# Minibinder edits against an NC10 response regulatory domain

The target was a response regulatory domain-containing protein from an unclassified member of candidate division NC10. The sequence used may represent one domain of it.

Target sequence: MSEGKESVRKKVLIIDDEEDLCLLAAHALTMDRTDLEVISARDGQMGIQRARAEQPAAIILDVMMPKMDGYEVCRRLKADPTTRDIPVVMLTASSDSQLSKKAFDAGAVACLTKPYQRGTLVNCVDMALASGERARRRLA

Starting binder sequence: MSFEEQFKEILSKYPISEETKQSILKNVLALIYILERDDLPPTEEEIEAWERFALSQFPKHKEAVEEIFAIIREAAQ

The predicted pose of the binder on its target:
């Protein structure tokens, strides 16, 4: 049996200005899903650029970032035809219904409140990946 | 009648704090919003992934969440 080169891994982009949080999320996802490759961006503008260049299967996007917050990043991703179909999960500090509504209005498929457990993050990404396939079904 | 009304009725049957009821509602109504936004029925795979996510967020309220998703499945089929 040949090993090694069945590496069609789905990319997940994490956009968060806190490097420690990017590393923790990447570790959590790759422990449970060997079919994922995690890439990161530490600000909103770089996140948008990497989304365009790398075409990830899903984006995890922190709301609270300096300069450009996650709501604005999400709106820009959804306005651009090259990235609008990439599912976005937003990470928020509060379960306040107004914050969740802002995320969904900006085009997110889910809102995950911090702090979260590793298993919850993995299930959230699973849900986002399943939701991302909806765009392909709409093309019929 | 509406999904929101049906979900609220289910939640009222369980000893769940008002804050937690609202969190559960936001989670499950997000799915309804996405389905309506896309005008596209969910696949069984999507429903299962959504339910797993909801159950992981509200592990102390599995029965309520499962009842809500039973409604969603019936509506999808």
């Amino acid at each position: 049996m040949s090993e090694g080169k069945e590496s069609v891994r789905k990319k997940v982009l994490i956009i968060d200005d806190e490097e420690d949080l990017c590393l923790l999320a990447a570790h959590a996802l790759t422990m449970d899903r060997t079919d994922l490759e995690v890439i990161s961006a530490r600000d909103g503008q770089m996140g948008i650029q990497r989304a365009r260049a790398e075409q990830p299967a899903a984006i995890i996007l922190d709301v609270m970032m300096p300069k450009m917050d996650g709501y604005e990043v999400c709106r820009r991703l959804k306005a651009d035809p090259t990235t609008r179909d990439i599912p976005v999960v937003m990470l928020t500090a509060s379960s306040d219904s107004q914050l969740s509504k802002k995320a969904f209005d900006a085009g997110a498929v889910a809102c995950l409140t911090k702090p979260y457990q590793r298993g919850t993050l993995v299930n959230c990404v699973d849900m986002a990946l399943a939701s991302g396939e909806r765009a392909r079904r709409r093309l019929a | 009648m509406s999904f929101e009304e049906q979900f609220k009725e289910i939640l009222s049957k369980y000893p769940i704090s008002e804050e937690t009821k609202q969190s559960i509602l936001k989670n499950v109504l997000a799915l309804i919003y996405i389905l309506e936004r896309d005008d596209l029925p969910p696949t069984e795979e999507e429903i299962e992934a959504w339910e797993r996510f909801a159950l992981s967020q509200f592990p102390k309220h599995k029965e309520a969440v499962e009842e809500i998703f039973a409604i969603i499945r019936e509506a999808a089929q």

The site spanned the target's helix bearing S97 and F104, a loop and strand from V109 to L112, and a helix running from T120 past M127 to the basic R134, R137 and R138. The binder had 77 residues, so all higher residue numbers below belong to the target.

At the start, the binder's second helix placed A30 against F104, I34 against V109, and D38 in salt bridges with R134 and R138. Its third helix gathered A49, W50 and F53 around M127 and paired E46 with R134 and R137. All structures and binding effects here were computed, not measured. Each variant was made from the parent, the best design at that point.

## E19D, S23M and A49L

With E19D, S23M and A49L, the variant was predicted to be a better binder than the starting design. In helix 2, S23 had only grazed the target's S95, whereas the longer methionine packed against it. The other edits looked less helpful: D19 sat near the like-charged D96, and L49 in helix 3 made only glancing contacts where alanine had rested on M127. Elsewhere, the binder's Q57 gained a hydrogen bond to the C111 backbone and F53 reached A110. Closer engagement of that strand may have helped, though no single edit could be credited. This variant became the parent.

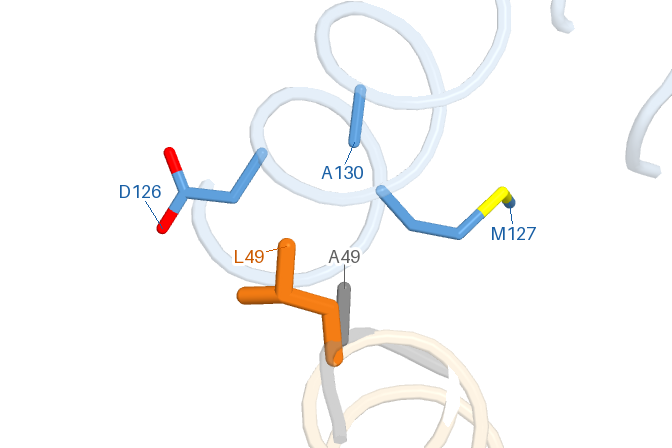
A49L beside target D126, M127 and A130, with the old side chain gray, the new one orange and target residues blue. Each close-up shows one of several predicted models, with close polar atoms joined by dashes; the discussion ignores those that don't recur across predictions.

## I34S

With I34S, binding was expected to stay about level with the parent. Isoleucine in helix 2 had packed against the target's V109, while the small, polar serine only brushed S131. The binder's L40 also lost its packing against R134. These contacts apparently contributed little, but the edit offered no gain and I34 stayed.

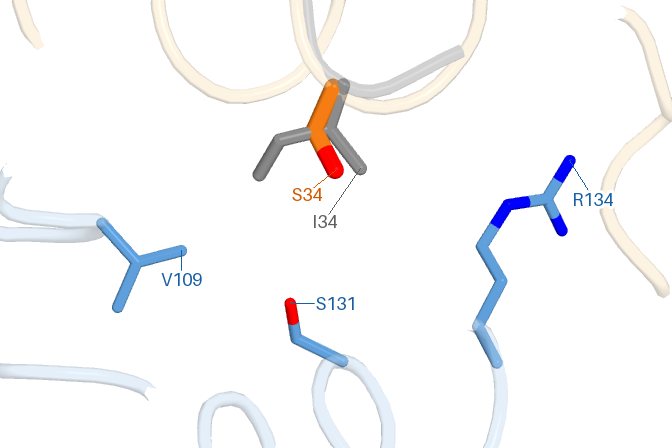
I34S with target V109, S131 and R134.

## I34A, P42I, E46F and L49F

Modeling suggested that I34A, P42I, E46F and L49F together greatly loosened binding. No reliable binding arrangement emerged, so the new contacts were unknown. In the parent, P42 in the loop and L49 had lain at the fringe of the interface, while E46 formed salt bridges with the target's R134 and R137. Phenylalanine could not replace that charge, a plausible cause of the decline, although bulk at position 49 may also have interfered.

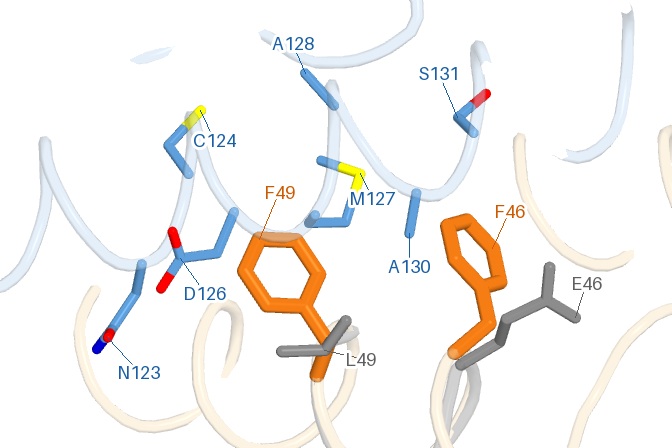
E46F and L49F laid onto the parent's pose, near target D126, M127, A130 and S131.

## L35Y, E46A and F53R

The variant carrying L35Y, E46A and F53R was predicted to be a far poorer binder than the parent. It could not be placed on the target with confidence. L35 had scarcely met R134, but F53 had occupied a broad target patch including A110, L112, C124 and M127. Arginine probably suited that largely nonpolar surface badly, and E46A removed a salt-bridging group at the same time.

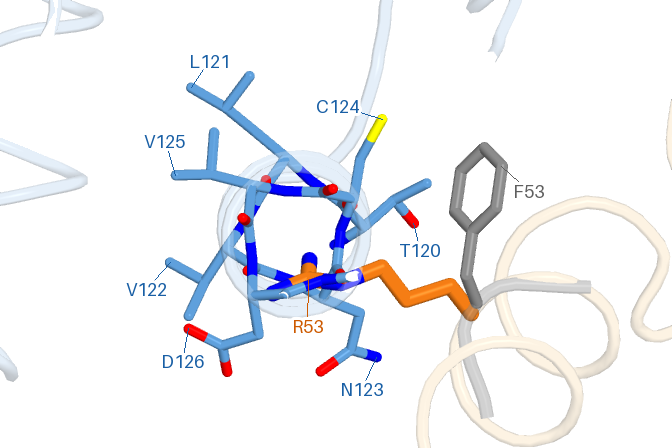
F53R overlaid on the parent's pose, with target residues T120 through M127.

## D19T, L35Q and W50I

After D19T, L35Q and W50I, binding was expected to decrease. T19 replaced an acid near the target's D96 and packed against S95 and D96, while Q35 made a backbone hydrogen bond to R134. Against these gains, I50 kept little of tryptophan's contact with M127, and L40 stopped packing against R134. The lost packing may have outweighed the new contacts in this combination. The parent was retained.

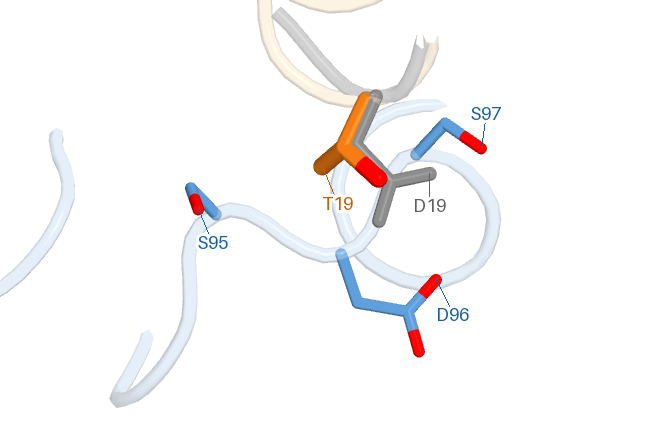
D19T beside target S95, D96 and S97.

## K26Y

The modeled complex suggested that K26Y tightened binding. Lysine in helix 2 had lain against the target's K101 and F104, and tyrosine kept both contacts while adding S100. The gain may have come from aromatic packing, from removing a positive charge beside K101, or from both. The binder's D19 and N27 also gained hydrogen bonds to the backbones of S97 and C111, respectively. K26Y was carried forward.

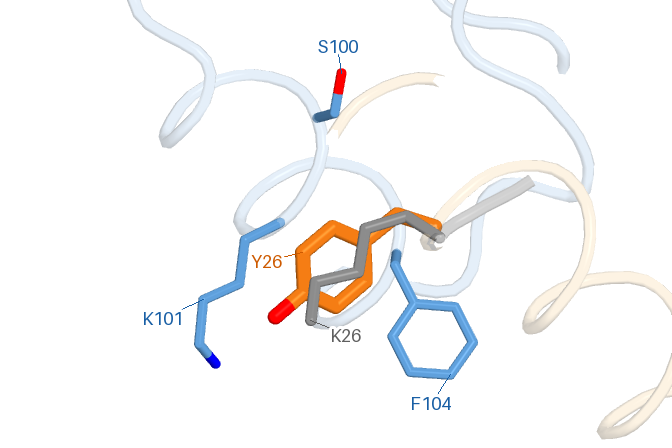
K26Y with target S100, K101 and F104.

## D19E, I34M and S56E

Combining D19E, I34M and S56E gave a poorer predicted binder than the parent. E19 packed directly against the target's D96, an unfavorable pairing of acids, and M34 traded V109 for R134. In helix 3, E56 hydrogen-bonded to T120 but lacked serine's packing there and its bond to N123. The binder also lost the N27 bond to C111 and the A30 contacts with F104 and V109, suggesting that helix 2 sat less well. None of these edits was kept.

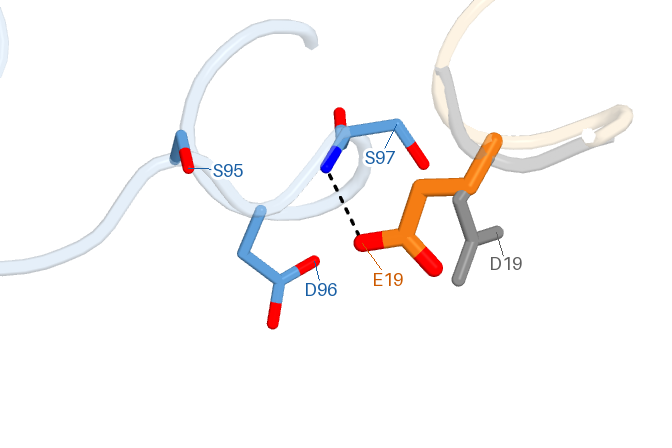
D19E near target S95, D96 and S97, with the parent laid onto the variant's pose.

## Y26K, I34A and L49F

With Y26K, I34A and L49F, binding was expected to fall sharply. Modeling produced no dependable complex. Y26K reversed the earlier gain and restored a positive charge at the position facing the target's K101. Since position 34 had tolerated serine, alanine seemed a weaker suspect than L49F, whose ring may have crowded the target helix around D126 and M127.

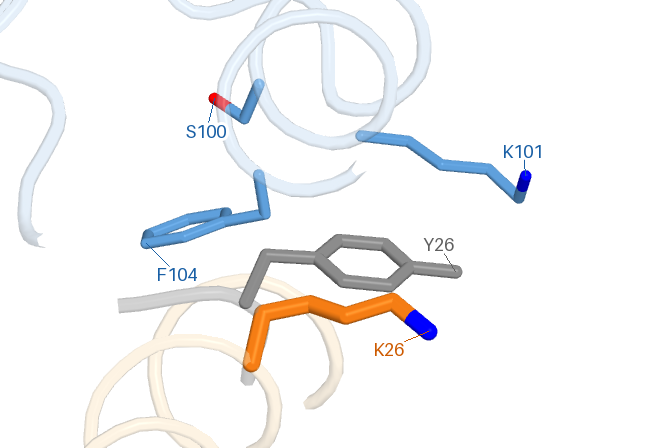
Y26K with target S100, K101 and F104.

## L35W, W50A and F53Y

The model indicated that L35W, W50A and F53Y strengthened binding over the parent. W35 packed against the target's R134, which leucine had only skimmed, and A50 still touched M127 despite its small size. Y53 kept the phenylalanine's contacts and added a hydrogen bond to the C111 backbone, while N27 lost its own bond there. Tyrosine plausibly suited a nonpolar patch edged by exposed backbone, as tryptophan suited the flat face of an arginine. Their contributions were not separated, and all three edits entered the parent.

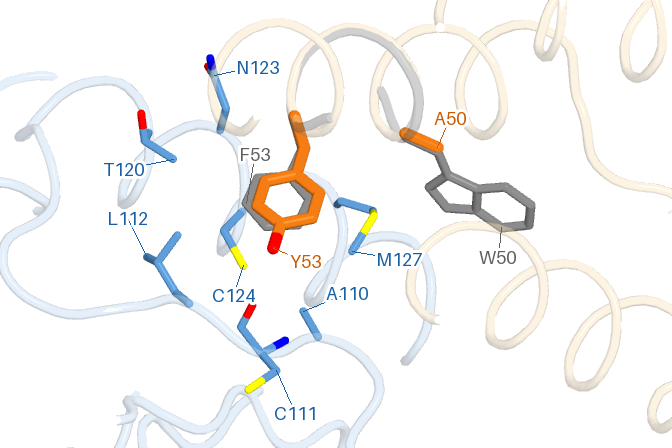
F53Y and W50A among target A110, C111, T120, N123, C124 and M127.

## E46A

E46A alone was predicted to make a poorer binder than the parent. Glutamate had formed salt bridges with the target's R134 and R137, whereas alanine held no lasting contact. The binder's L40 also lost its packing against R137. This isolated edit supported a role for charge pairing at this end of helix 3, and E46 stayed.

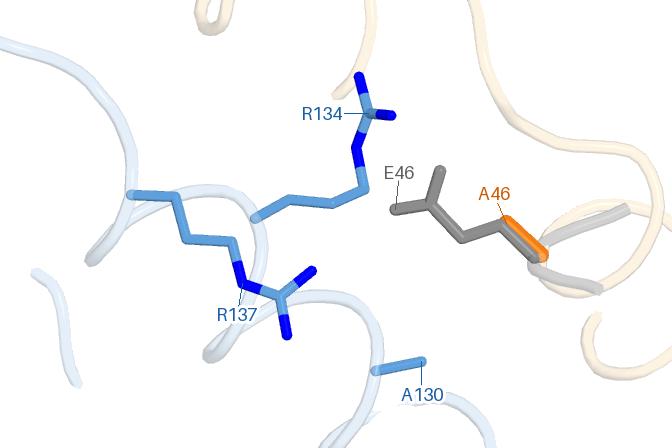
E46A with target A130, R134 and R137.

## N27S, P41V, A50E and Y53I

Once N27S, P41V, A50E and Y53I were introduced, binding was expected to drop steeply. The binder's placement was uncertain, leaving only the parent's contacts as a guide. Y53I removed both the ring and the hydroxyl facing the target's C111, and A50E put a charge at a position that had touched nonpolar M127. Either could have been costly, as could shortening N27 beside F104. P41 had made only faint contacts.

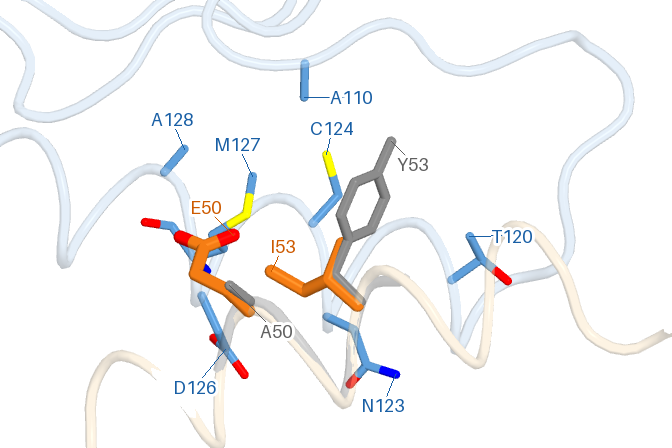
Y53I and A50E laid onto the parent's pose, near target A110, T120, C124 and M127.

## N27L, E46K, R52K and Y53F

Modeling pointed to much looser binding with N27L, E46K, R52K and Y53F. No convincing bound arrangement was found. E46K reversed the charge facing the target's R134 and R137, probably turning attraction into repulsion, and Y53F removed the hydroxyl available to C111. The effects of replacing N27 against F104 and R52 against N123 could not be distinguished. The parent stood.

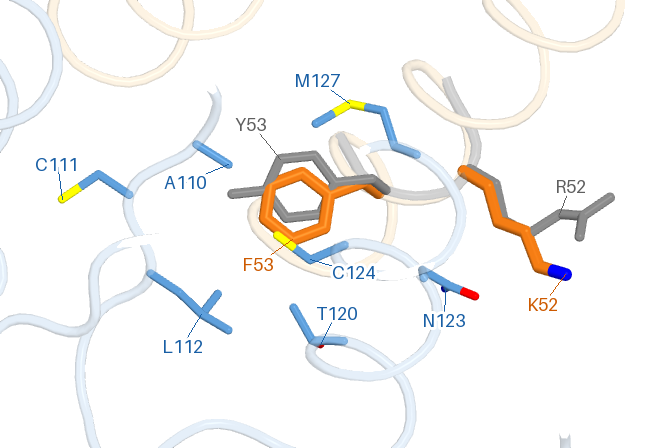
Y53F and R52K overlaid on the parent's pose, near target C111, N123, C124 and M127.

## F7I, Q22L, Y26G and P59A

The variant with F7I, Q22L, Y26G and P59A was predicted to bind better than the parent. L22 packed against the target's S97, which glutamine had hardly reached. G26 gave up tyrosine's packing, yet M23 moved from S95 and S97 to S100 and C111, and N27 regained its bond to the C111 backbone. Removing the ring may have let helix 2 settle differently, and glycine, like tyrosine, placed no positive charge near K101. Positions 7 and 59 had no persistent target contacts before or after, so contacts could not explain any part they played. All four edits were carried forward.

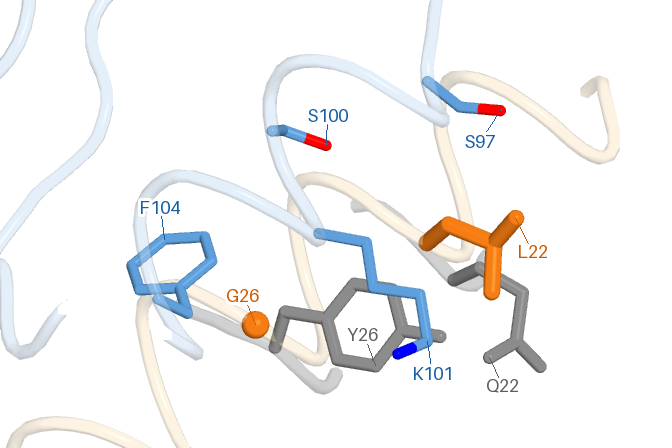
Y26G and Q22L with target S97, S100, K101 and F104.

## D19N, L22Q, M23S and W35L

With D19N, L22Q, M23S and W35L, a large decrease in binding was expected. N19 hydrogen-bonded to the target backbone at S95 and S97, but Q22 and S23 only grazed S97, giving up the packing of leucine and methionine. L35 made a backbone hydrogen bond to R134 in place of tryptophan's packing. The N27 bond to C111 and the D38 salt bridge to R134 also disappeared. The new polar contacts apparently could not offset these losses along helix 2.

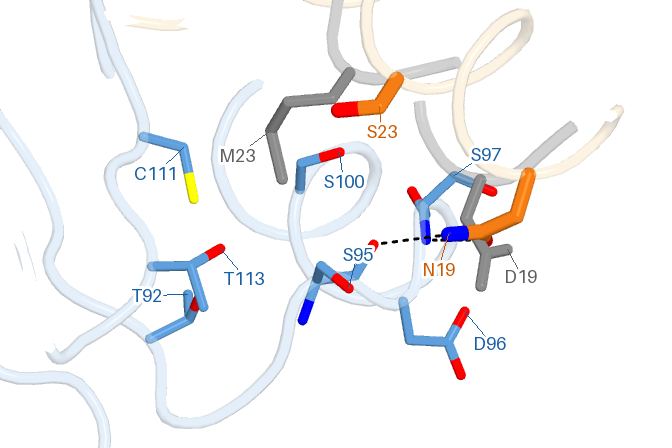
D19N and M23S near target S95, D96, S97, S100 and C111.

## D38F

The modeled complex suggested that D38F greatly weakened binding. Aspartate at the end of helix 2 had formed salt bridges with the target's R134 and R138. Phenylalanine packed against both arginines and A135, and the binder's R37 gained a salt bridge with D85, but these did not compensate. As the only edit, it implied that negative charge mattered more here than added surface. D38 was retained.

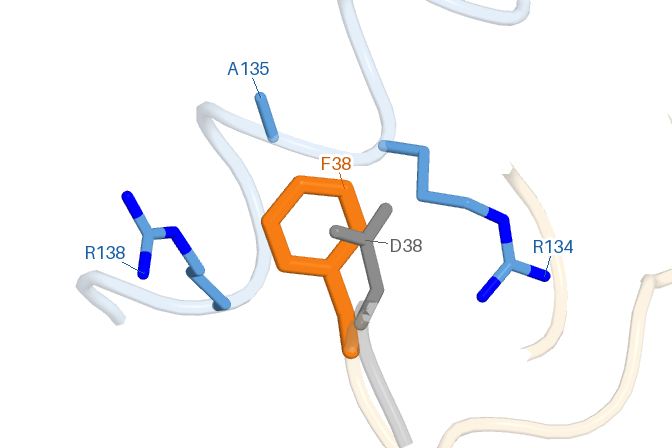
D38F beside target R134, A135 and R138.

## G26S, A30K, L49F and A50W

Together, G26S, A30K, L49F and A50W gave a far poorer predicted binder than the parent. The complex could not be modeled reliably. A30 had fitted against the target's F104 and V109, probably a poor setting for a long, charged lysine, while G26S added little bulk. Adjacent rings at positions 49 and 50 may also have crowded M127, although earlier parents had accommodated W50. The edits were discarded.

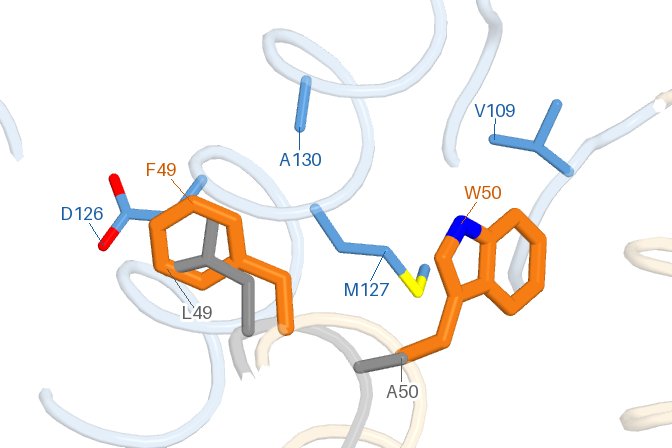
L49F and A50W with target V109, D126, M127 and A130.

## The resulting design

The best design was the parent formed by F7I, Q22L, Y26G and P59A, which also carried E19D, S23M, L35W, A49L, W50A and F53Y. It was predicted to bind far better than the start, and its interface was modeled with confidence.

Final binder sequence: MSFEEQIKEILSKYPISEDTKLMILGNVLALIYIWERDDLPPTEEEIELAERYALSQFAKHKEAVEEIFAIIREAAQ

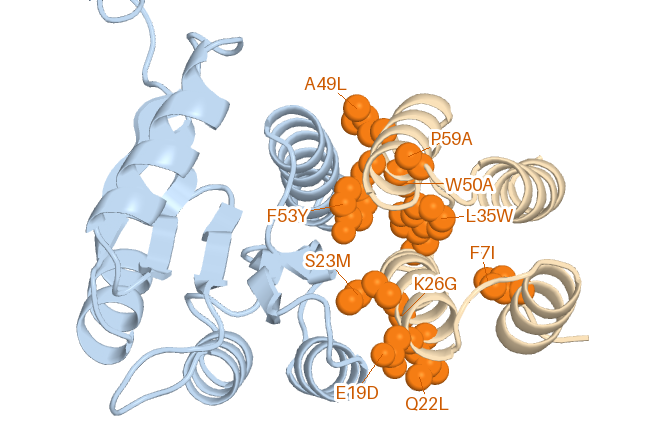
The whole complex, with the target pale blue, the binder pale orange and side chains that differ from the start as orange spheres.

## What the predictions favored

The clearest preference was for acidic side chains at binder positions 38 and 46, facing the target's R134, R137 and R138, and each was supported by a single edit. Combined edits favored an aromatic residue at 53, with tyrosine also reaching the C111 backbone, and hydrophobic packing from L22, M23 and W35. In the best design, N27 and Q57 added hydrogen bonds to that same backbone, and a small A30 fitted against F104 and V109.

Position 26 fared better uncharged and did not require a ring, while 34 tolerated serine and 50 accommodated alanine. The predictions argued most directly against removing either acid. Less certainly, because these edits never came alone, they disfavored phenylalanine at 49 and charged side chains at 30, 50 or 53, where the binder met the target's nonpolar surface.